Student: What surface does this minibinder cover on its target, a polyketide cyclase?

Tutor: A hydrophobic patch, formed largely by loops, and the neighbouring strands and loops, which are rich in lysine and arginine. All structures and outcomes here are computed predictions, not measurements, and real binding may differ.

Student: The target sequence is: MKDISSAITIAAHPDKIWNVLTDFSLYAVWNPFIRAASGSPVSGTSLKIRNCPPGGKPMSFRPTVLAARRGHELRWRGRLILPGLFDGEHYFTLKPVGSGTLFTQGERFSGLLVGLVGSTTFEKVEQGMKAMNKVLRQRAETDTG

The starting binder, our first lead, is: GLRELVRYLVKFAKDPNNDEDFMELREAFDEFYDENRDAFDAYAESDDDFDDDDDERQDALFLLEFARAVIEAREDDDDDDARR

Predicted starting complex, target first:
């Protein structure tokens, strides 16, 4: 099992960040890592997710939402390749800190093939998460009505 | 095909230092890529929305991309052995 994560402090209330995070229709406008998303952020439902890490190729997944707790946690899990060979659990957590929010994004990889993935591939995933976190911060901190 | 590539990936994962298993994995990758060249290349260039509900096709394309990354990482490690 391999866990990759990146955190950033955002000067916005968790509810505002949650609204940006869960408006999947706008991902194609701003998100440099999760290029498209559709479905409902409701536990037990399926999403359609299209990722394109920096320097990589687009890939689509149909994960199941495991948790969708407004202002606290969004988590989904799905196979990246055939079930049990390579699975991914993607998570976002929001924790109030001072007048802002500690936003953490990560992915837990599991399955028979995880040990084959080279460190450069995980580094590209981490770079994608960092890029997304920065744009999410900018968007959440933009004062719009 | 797909089952053969999966079999060699799993075999290689159990003993990643085995050079013969790696060479067999690479051969299985090349064969499966050749069988799917047009589809894989089109997938890589596609910017379509989530229209493809064919799980078997998605599994084939993801497996090809995964195997490519594994092979490239192994070959990059070999190149890095000269850094001292």
């Amino acid at each position: 099992m391999k866990d990759i994560s990146s955190a950033i402090t955002i000067a916005a209330h968790p509810d505002k960040i949650w609204n940006v995070l869960t408006d999947f229709s706008l991902y194609a406008v701003w998100n440099p890592f999760i290029r498209a998303a559709s479905g409902s952020p409701v536990s037990g439902t399926s999403l359609k997710i299209r990722n394109c890490p920096p320097g990589g190729k687009p890939m689509s997944f149909r994960p199941t939402v495991l948790a969708a707790r407004r202002g606290h946690e969004l988590r989904w899990r799905g196979r990246l390749i055939l079930p049990g060979l390579f699975d991914g659990e993607h998570y976002f957590t929001l924790k109030p800190v001072g007048s802002g929010t500690l936003f953490t994004q990560g992915e837990r990889f599991s399955g028979l093939l995880v040990g084959l993935v080279g460190s450069t591939t995980f580094e590209k995933v981490e770079q994608g998460m960092k890029a997304m976190n920065k744009v999410l911060r900018q968007r959440a901190e933009t004062d719009t009505g | 095909g797909l089952r053969e590539l999966v079999r060699y990936l799993v075999k290689f994962a159990k003993d990643p230092n085995n050079d013969e298993d790696f060479m067999e994995l690479r051969e299985a990758f090349d064969e499966f890529y050749d069988e799917n060249r047009d589809a894989f290349d089109a997938y890589a260039e596609s910017d379509d929305d989530f229209d493809d509900d064919d799980d078997e096709r998605q599994d084939a394309l993801f497996l090809l991309e995964f195997a490519r990354a594994v092979i490239e990482a192994r070959e990059d490690d070999d190149d890095d052995d000269a850094r001292r």

In the binder's third helix, F66 rests against target I81, F86, L113, L116 and V117. Would the replacement F66->Y compromise the hold?

Tutor: Yes, it is predicted to. Tyrosine makes a hydrogen bond to the backbone of target L113 but loses L116. That bond may not repay the cost of burying a hydroxyl among hydrophobic residues.

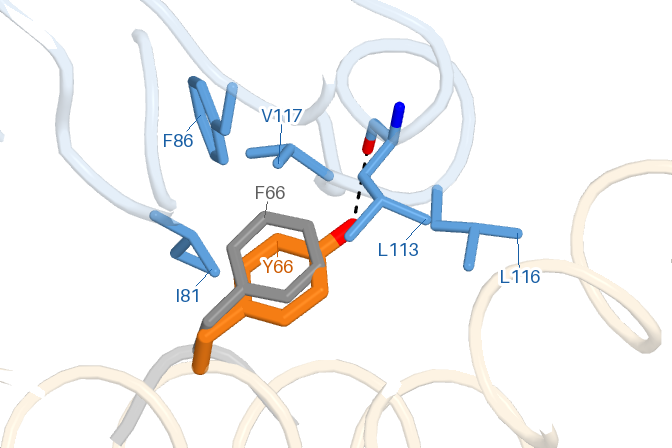
F66->Y, with the old side chain gray, the new one orange, and target I81, F86, L113, L116 and V117 blue. These views use one predicted model apiece and draw its polar contacts as dashes; a bond that most other predictions lack is treated as absent in the text.

Student: Binder F12, in the first helix, touches target L116, and binder Y43, in the second, hydrogen-bonds to the backbone of target P58. Would F12->K/Y43->V tighten or loosen the grip?

Tutor: The prediction is a far looser grip, with no reliable placement of the binder. Losing aromatic bulk at either position could be responsible.

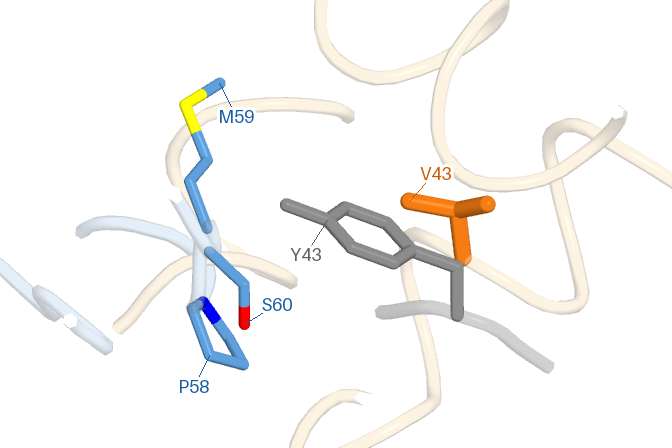
Y43->V, laid onto the earlier design's pose, beside target P58, M59 and S60.

Student: Binder F66 sits in the hydrophobic patch, while A73, further along its helix, has no lasting target contact. Would F66->E/A73->Y help or hurt the interaction?

Tutor: It is expected to hurt badly, and no dependable complex emerges. Burying a charge in that patch is a plausible cause, although the added tyrosine may contribute.

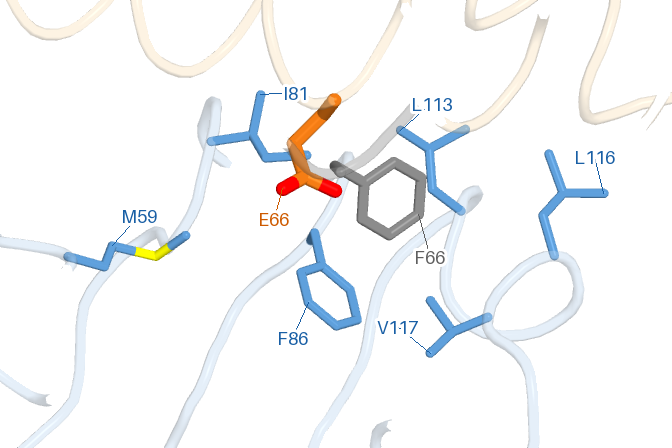
F66->E among target M59, I81, F86, L113, L116 and V117.

Student: S46, in the binder's loop, only grazes target R50. Would S46->D compromise the hold?

Tutor: Unlikely; the predicted hold stays about the same, so the current lead stands. Aspartate also just grazes R50, apparently too distant for a steady salt bridge.

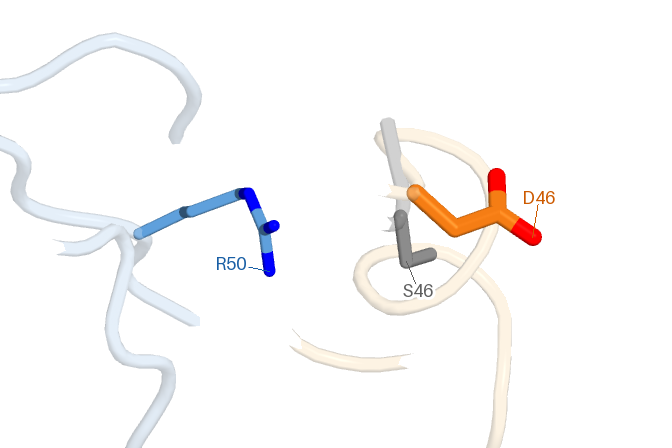
S46->D near target R50.

Student: Back to binder F12, against target L116, and binder Y43, bonded to target P58. Would F12->M/Y43->W tighten or loosen the grip?

Tutor: Loosen it greatly, in the model, which finds no convincing arrangement. Both new residues are large and hydrophobic, so shape may matter at one or both positions.

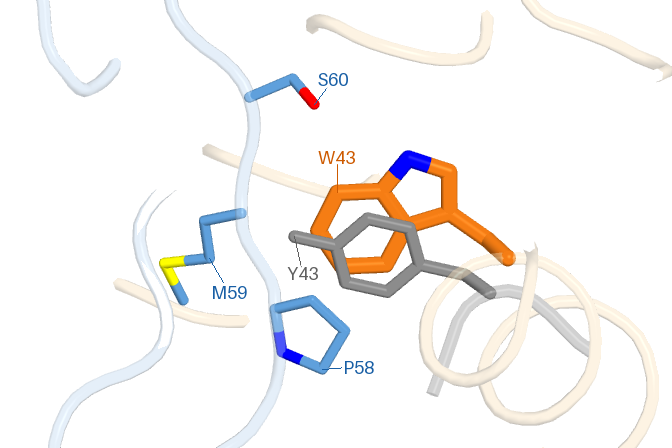
Y43->W, laid onto the earlier design's pose, with target P58, M59 and S60.

Student: In the third helix, binder R68 lies near the likewise positive target K57, and binder V70 touches target L116. Would R68->E/V70->L help or hurt?

Tutor: Hurt, by prediction. Glutamate finds no steady partner, leucine still meets L116, and binder F50 loses target A36, K48 and I49. Reversing the charge creates no salt bridge, and the larger leucine may nudge the binder, but their effects cannot be separated.

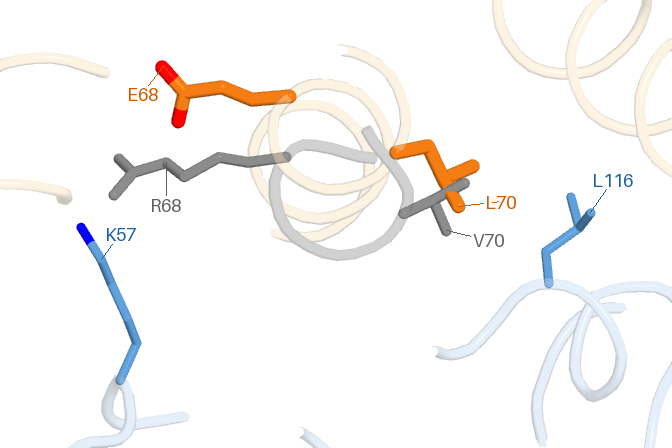
R68->E/V70->L with target K57 and L116.

Student: Binder D47, in the loop, brushes target R50. Would D47->P compromise the hold?

Tutor: Unlikely; the hold is predicted to tighten, and this design becomes the current lead. Proline settles against target P58, and binder Q58 engages target S60, although binder F50 lets go of target A36 and K48. Proline's rigid ring may steady a loop shape that suits this surface.

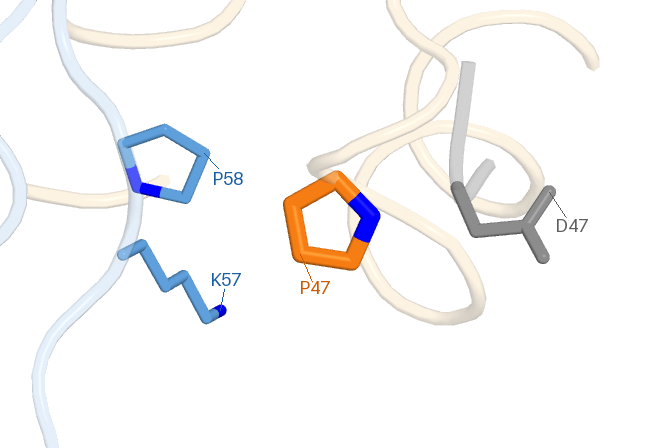
D47->P, with the old binder laid onto the new pose, beside target K57 and P58.

Student: In the third helix, binder D59 forms a salt bridge with target R79 and touches L82, while binder E65 pairs with target K57. Would D59->A/E65->N tighten or loosen the grip?

Tutor: Loosen it, as modelled. Both bridges vanish, leaving alanine skimming target I81 and asparagine skimming K57. The lost attraction to K57 is one candidate cause, though this design does not isolate it.

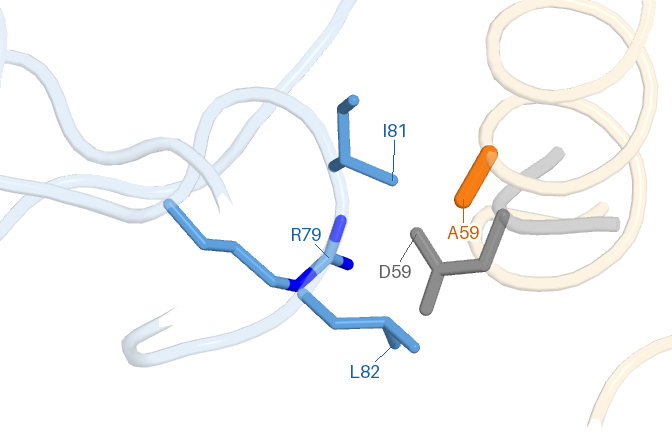
D59->A with target R79, I81 and L82.

Student: Binder A13, in the first helix, lies against target L116. Would A13->L help or hurt?

Tutor: It is predicted to hurt severely, leaving the binder without a trustworthy position. The helix probably approaches so closely that a methyl group fits where leucine cannot.

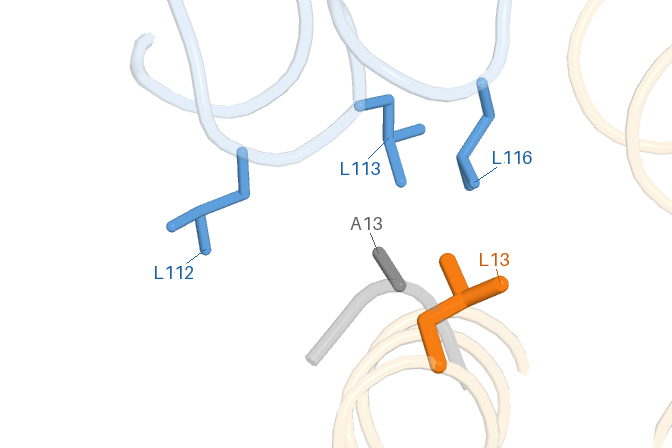
A13->L facing target L112, L113 and L116.

Student: D53, in the binder's loop, makes a salt bridge with target K48. Would D53->E compromise the hold?

Tutor: Unlikely; the computed hold hardly changes, and D53 stays. The longer glutamate loses that bridge and only brushes target R62, suggesting that this pairing contributes little.

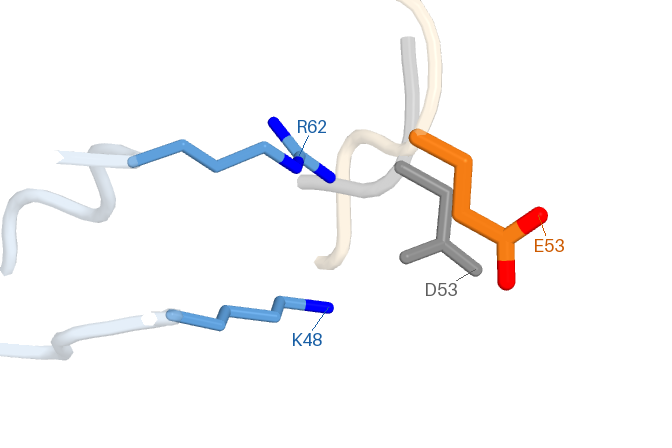
D53->E with target K48 and R62.

Student: Binder D59 still pairs with target R79 and touches L82. Would D59->K tighten or loosen the grip?

Tutor: Neither, the model suggests, so it is not kept. Lysine only skims target R79, L80 and I81. New contacts elsewhere, including binder L2 with target L82 and binder Y43 with target M59, may compensate, or the bridge may simply be worth little.

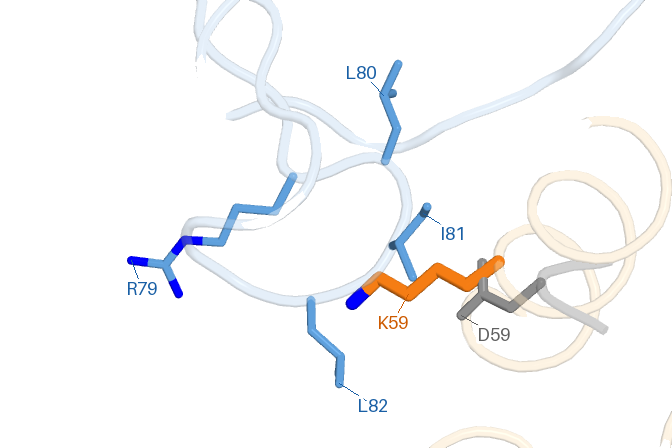
D59->K beside target R79, L80, I81 and L82.

Student: In the first helix, binder L2 scarcely reaches target L82, and binder V6 rests on target L85. Would L2->F/V6->S help or hurt?

Tutor: Help greatly, by prediction; both join P47 in the current lead. Phenylalanine lies against target I81 and L82, while serine makes only glancing contact. Binder V10 now reaches target L85 and L113, and binder Y43 meets target M59. The ring may cover more hydrophobic surface while the smaller serine lets the helix settle, but neither earns the credit alone.

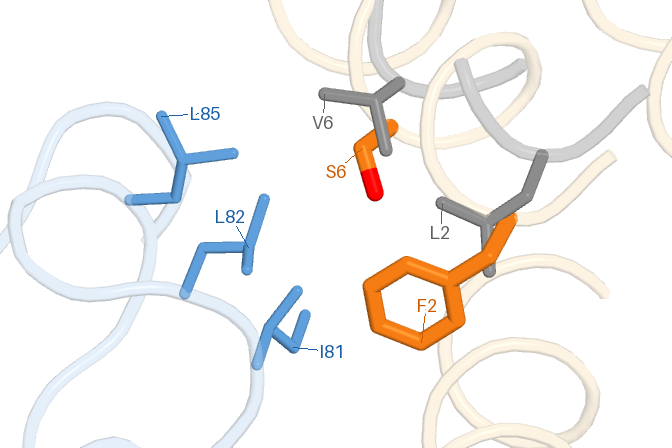
L2->F/V6->S with target I81, L82 and L85.

Student: Binder Y43 now touches target K57 and M59 besides bonding to P58, and binder F66 remains in the hydrophobic patch. Would Y43->L/F66->I compromise the hold?

Tutor: Yes, the predicted loss is large. The binder shifts, leucine only grazes the target, and isoleucine retains just target F86. Smaller, branched side chains probably fail to fill the space of one or both rings.

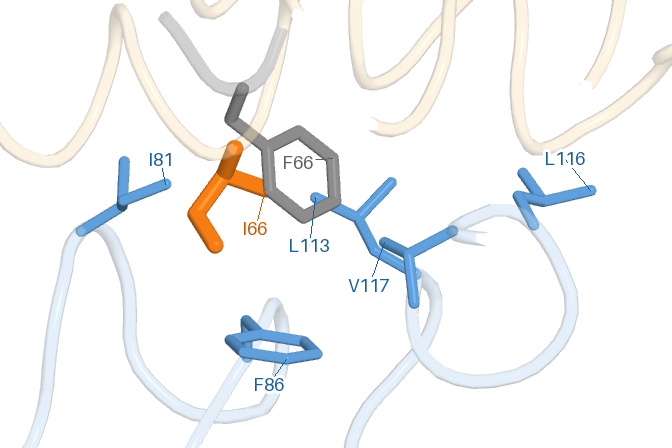
F66->I among target I81, F86, L113, L116 and V117.

Student: With the first helix altered, binder A13 still meets target L116. Would A13->L now tighten or loosen the grip?

Tutor: Loosen it sharply, according to the model, again with no credible complex. The same result in both backgrounds supports the idea that room is scarce here.

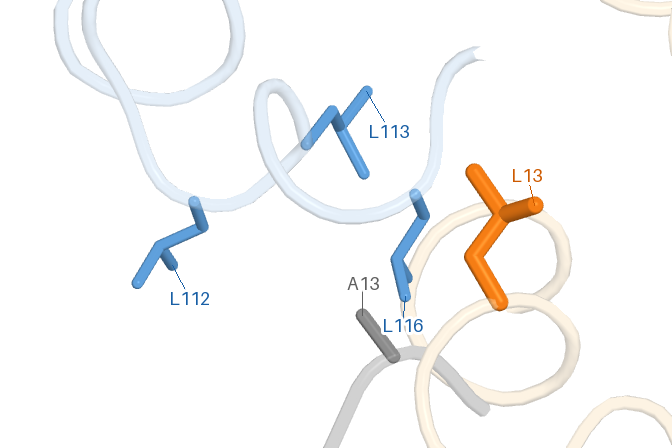
A13->L beside target L112, L113 and L116.

Student: In the current lead, binder D59 keeps its bridge to target R79 but no longer touches L82. Would D59->K help or hurt here?

Tutor: Neither, really, as computed, and D59 stays. Lysine again makes only light contact, while binder D51 takes over from D52 in pairing with target K48 and R50. These surface charges seem able to rearrange at little cost.

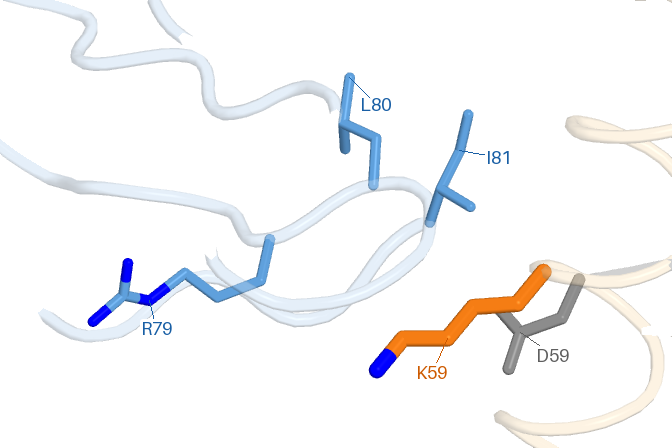
D59->K near target R79, L80 and I81.

Student: Binder Y43 contacts target K57 and M59 and bonds to the P58 backbone. Would Y43->F compromise the hold?

Tutor: Unlikely; the expected hold is about the same, and the current lead remains. Phenylalanine gives up the hydrogen bond but still lies against K57 and M59, which suggests that the hydroxyl is dispensable when the ring stays.

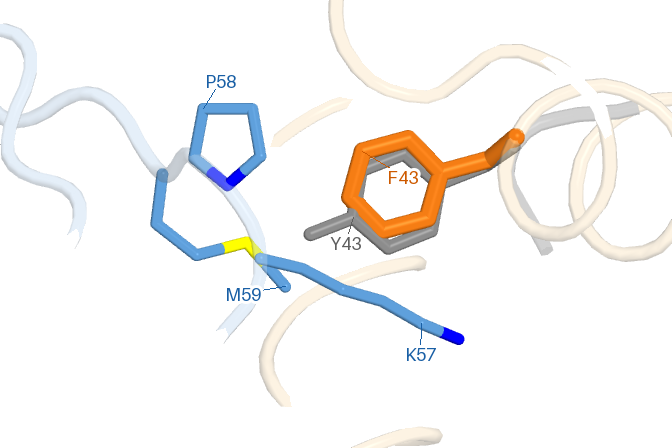
Y43->F with target K57, P58 and M59.

Student: Binder L9, in the first helix, leans on target L113. Would L9->I tighten or loosen the grip?

Tutor: It is predicted to loosen it greatly. Isoleucine still touches L113, but binder V10 loses that residue, binder P47 loses target K57, and binder F62 loses target F61. Branching nearer the backbone may disturb how the helix sits, with effects across the interface.

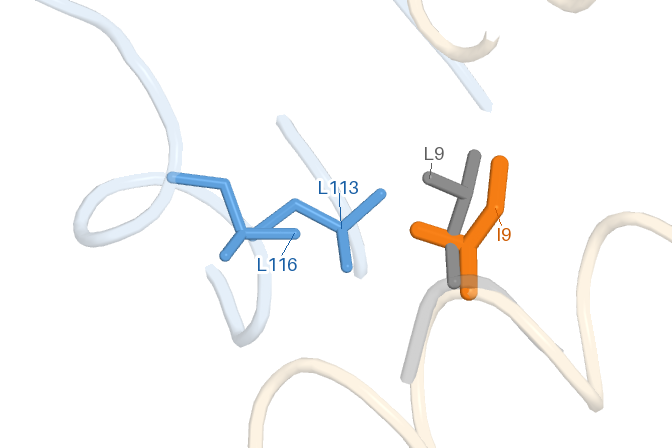
L9->I beside target L113 and L116.

Student: Which design comes out best overall?

Tutor: The one carrying L2->F/V6->S/D47->P. It is predicted to bind far better than the start, with a confidently modelled interface.

Its sequence is: GFRELSRYLVKFAKDPNNDEDFMELREAFDEFYDENRDAFDAYAESPDDFDDDDDERQDALFLLEFARAVIEAREDDDDDDARR

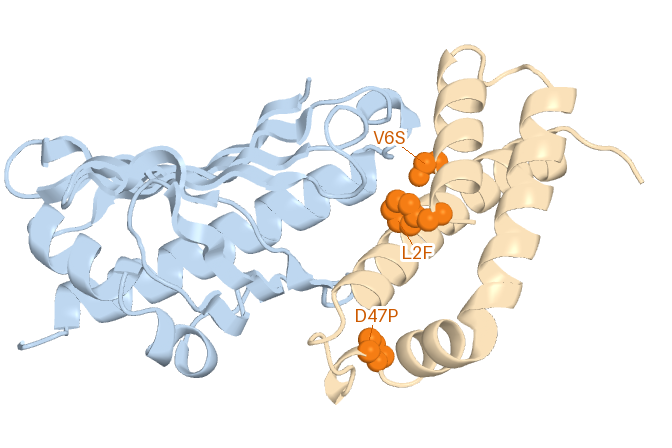
The whole final complex, with the target pale blue, the binder pale orange, and the side chains changed by L2->F/V6->S/D47->P as orange spheres.

Student: So what does this target want from a binder?

Tutor: The predictions favor closely fitted hydrophobic side chains over target I81, L82, L85, F86, L113 and L116. On the binder, that means phenylalanine at 66, leucine at 9, a small alanine at 13, and phenylalanine at 2 together with serine at 6. Binder V10, F12 and F62 also line this surface, though their individual contributions are untested. Near target K57, P58 and M59, the predictions favor proline at binder position 47 and either tyrosine or phenylalanine at 43.

Acidic binder residues complement the target's positive charges, but the bridges from D53 and D59 each appear dispensable, while the role of E65 is unsettled. The changes to avoid, on these predictions, are polar groups at binder position 66, extra bulk at 13, branching near the backbone at 9, and replacing Y43 together with F12 or F66.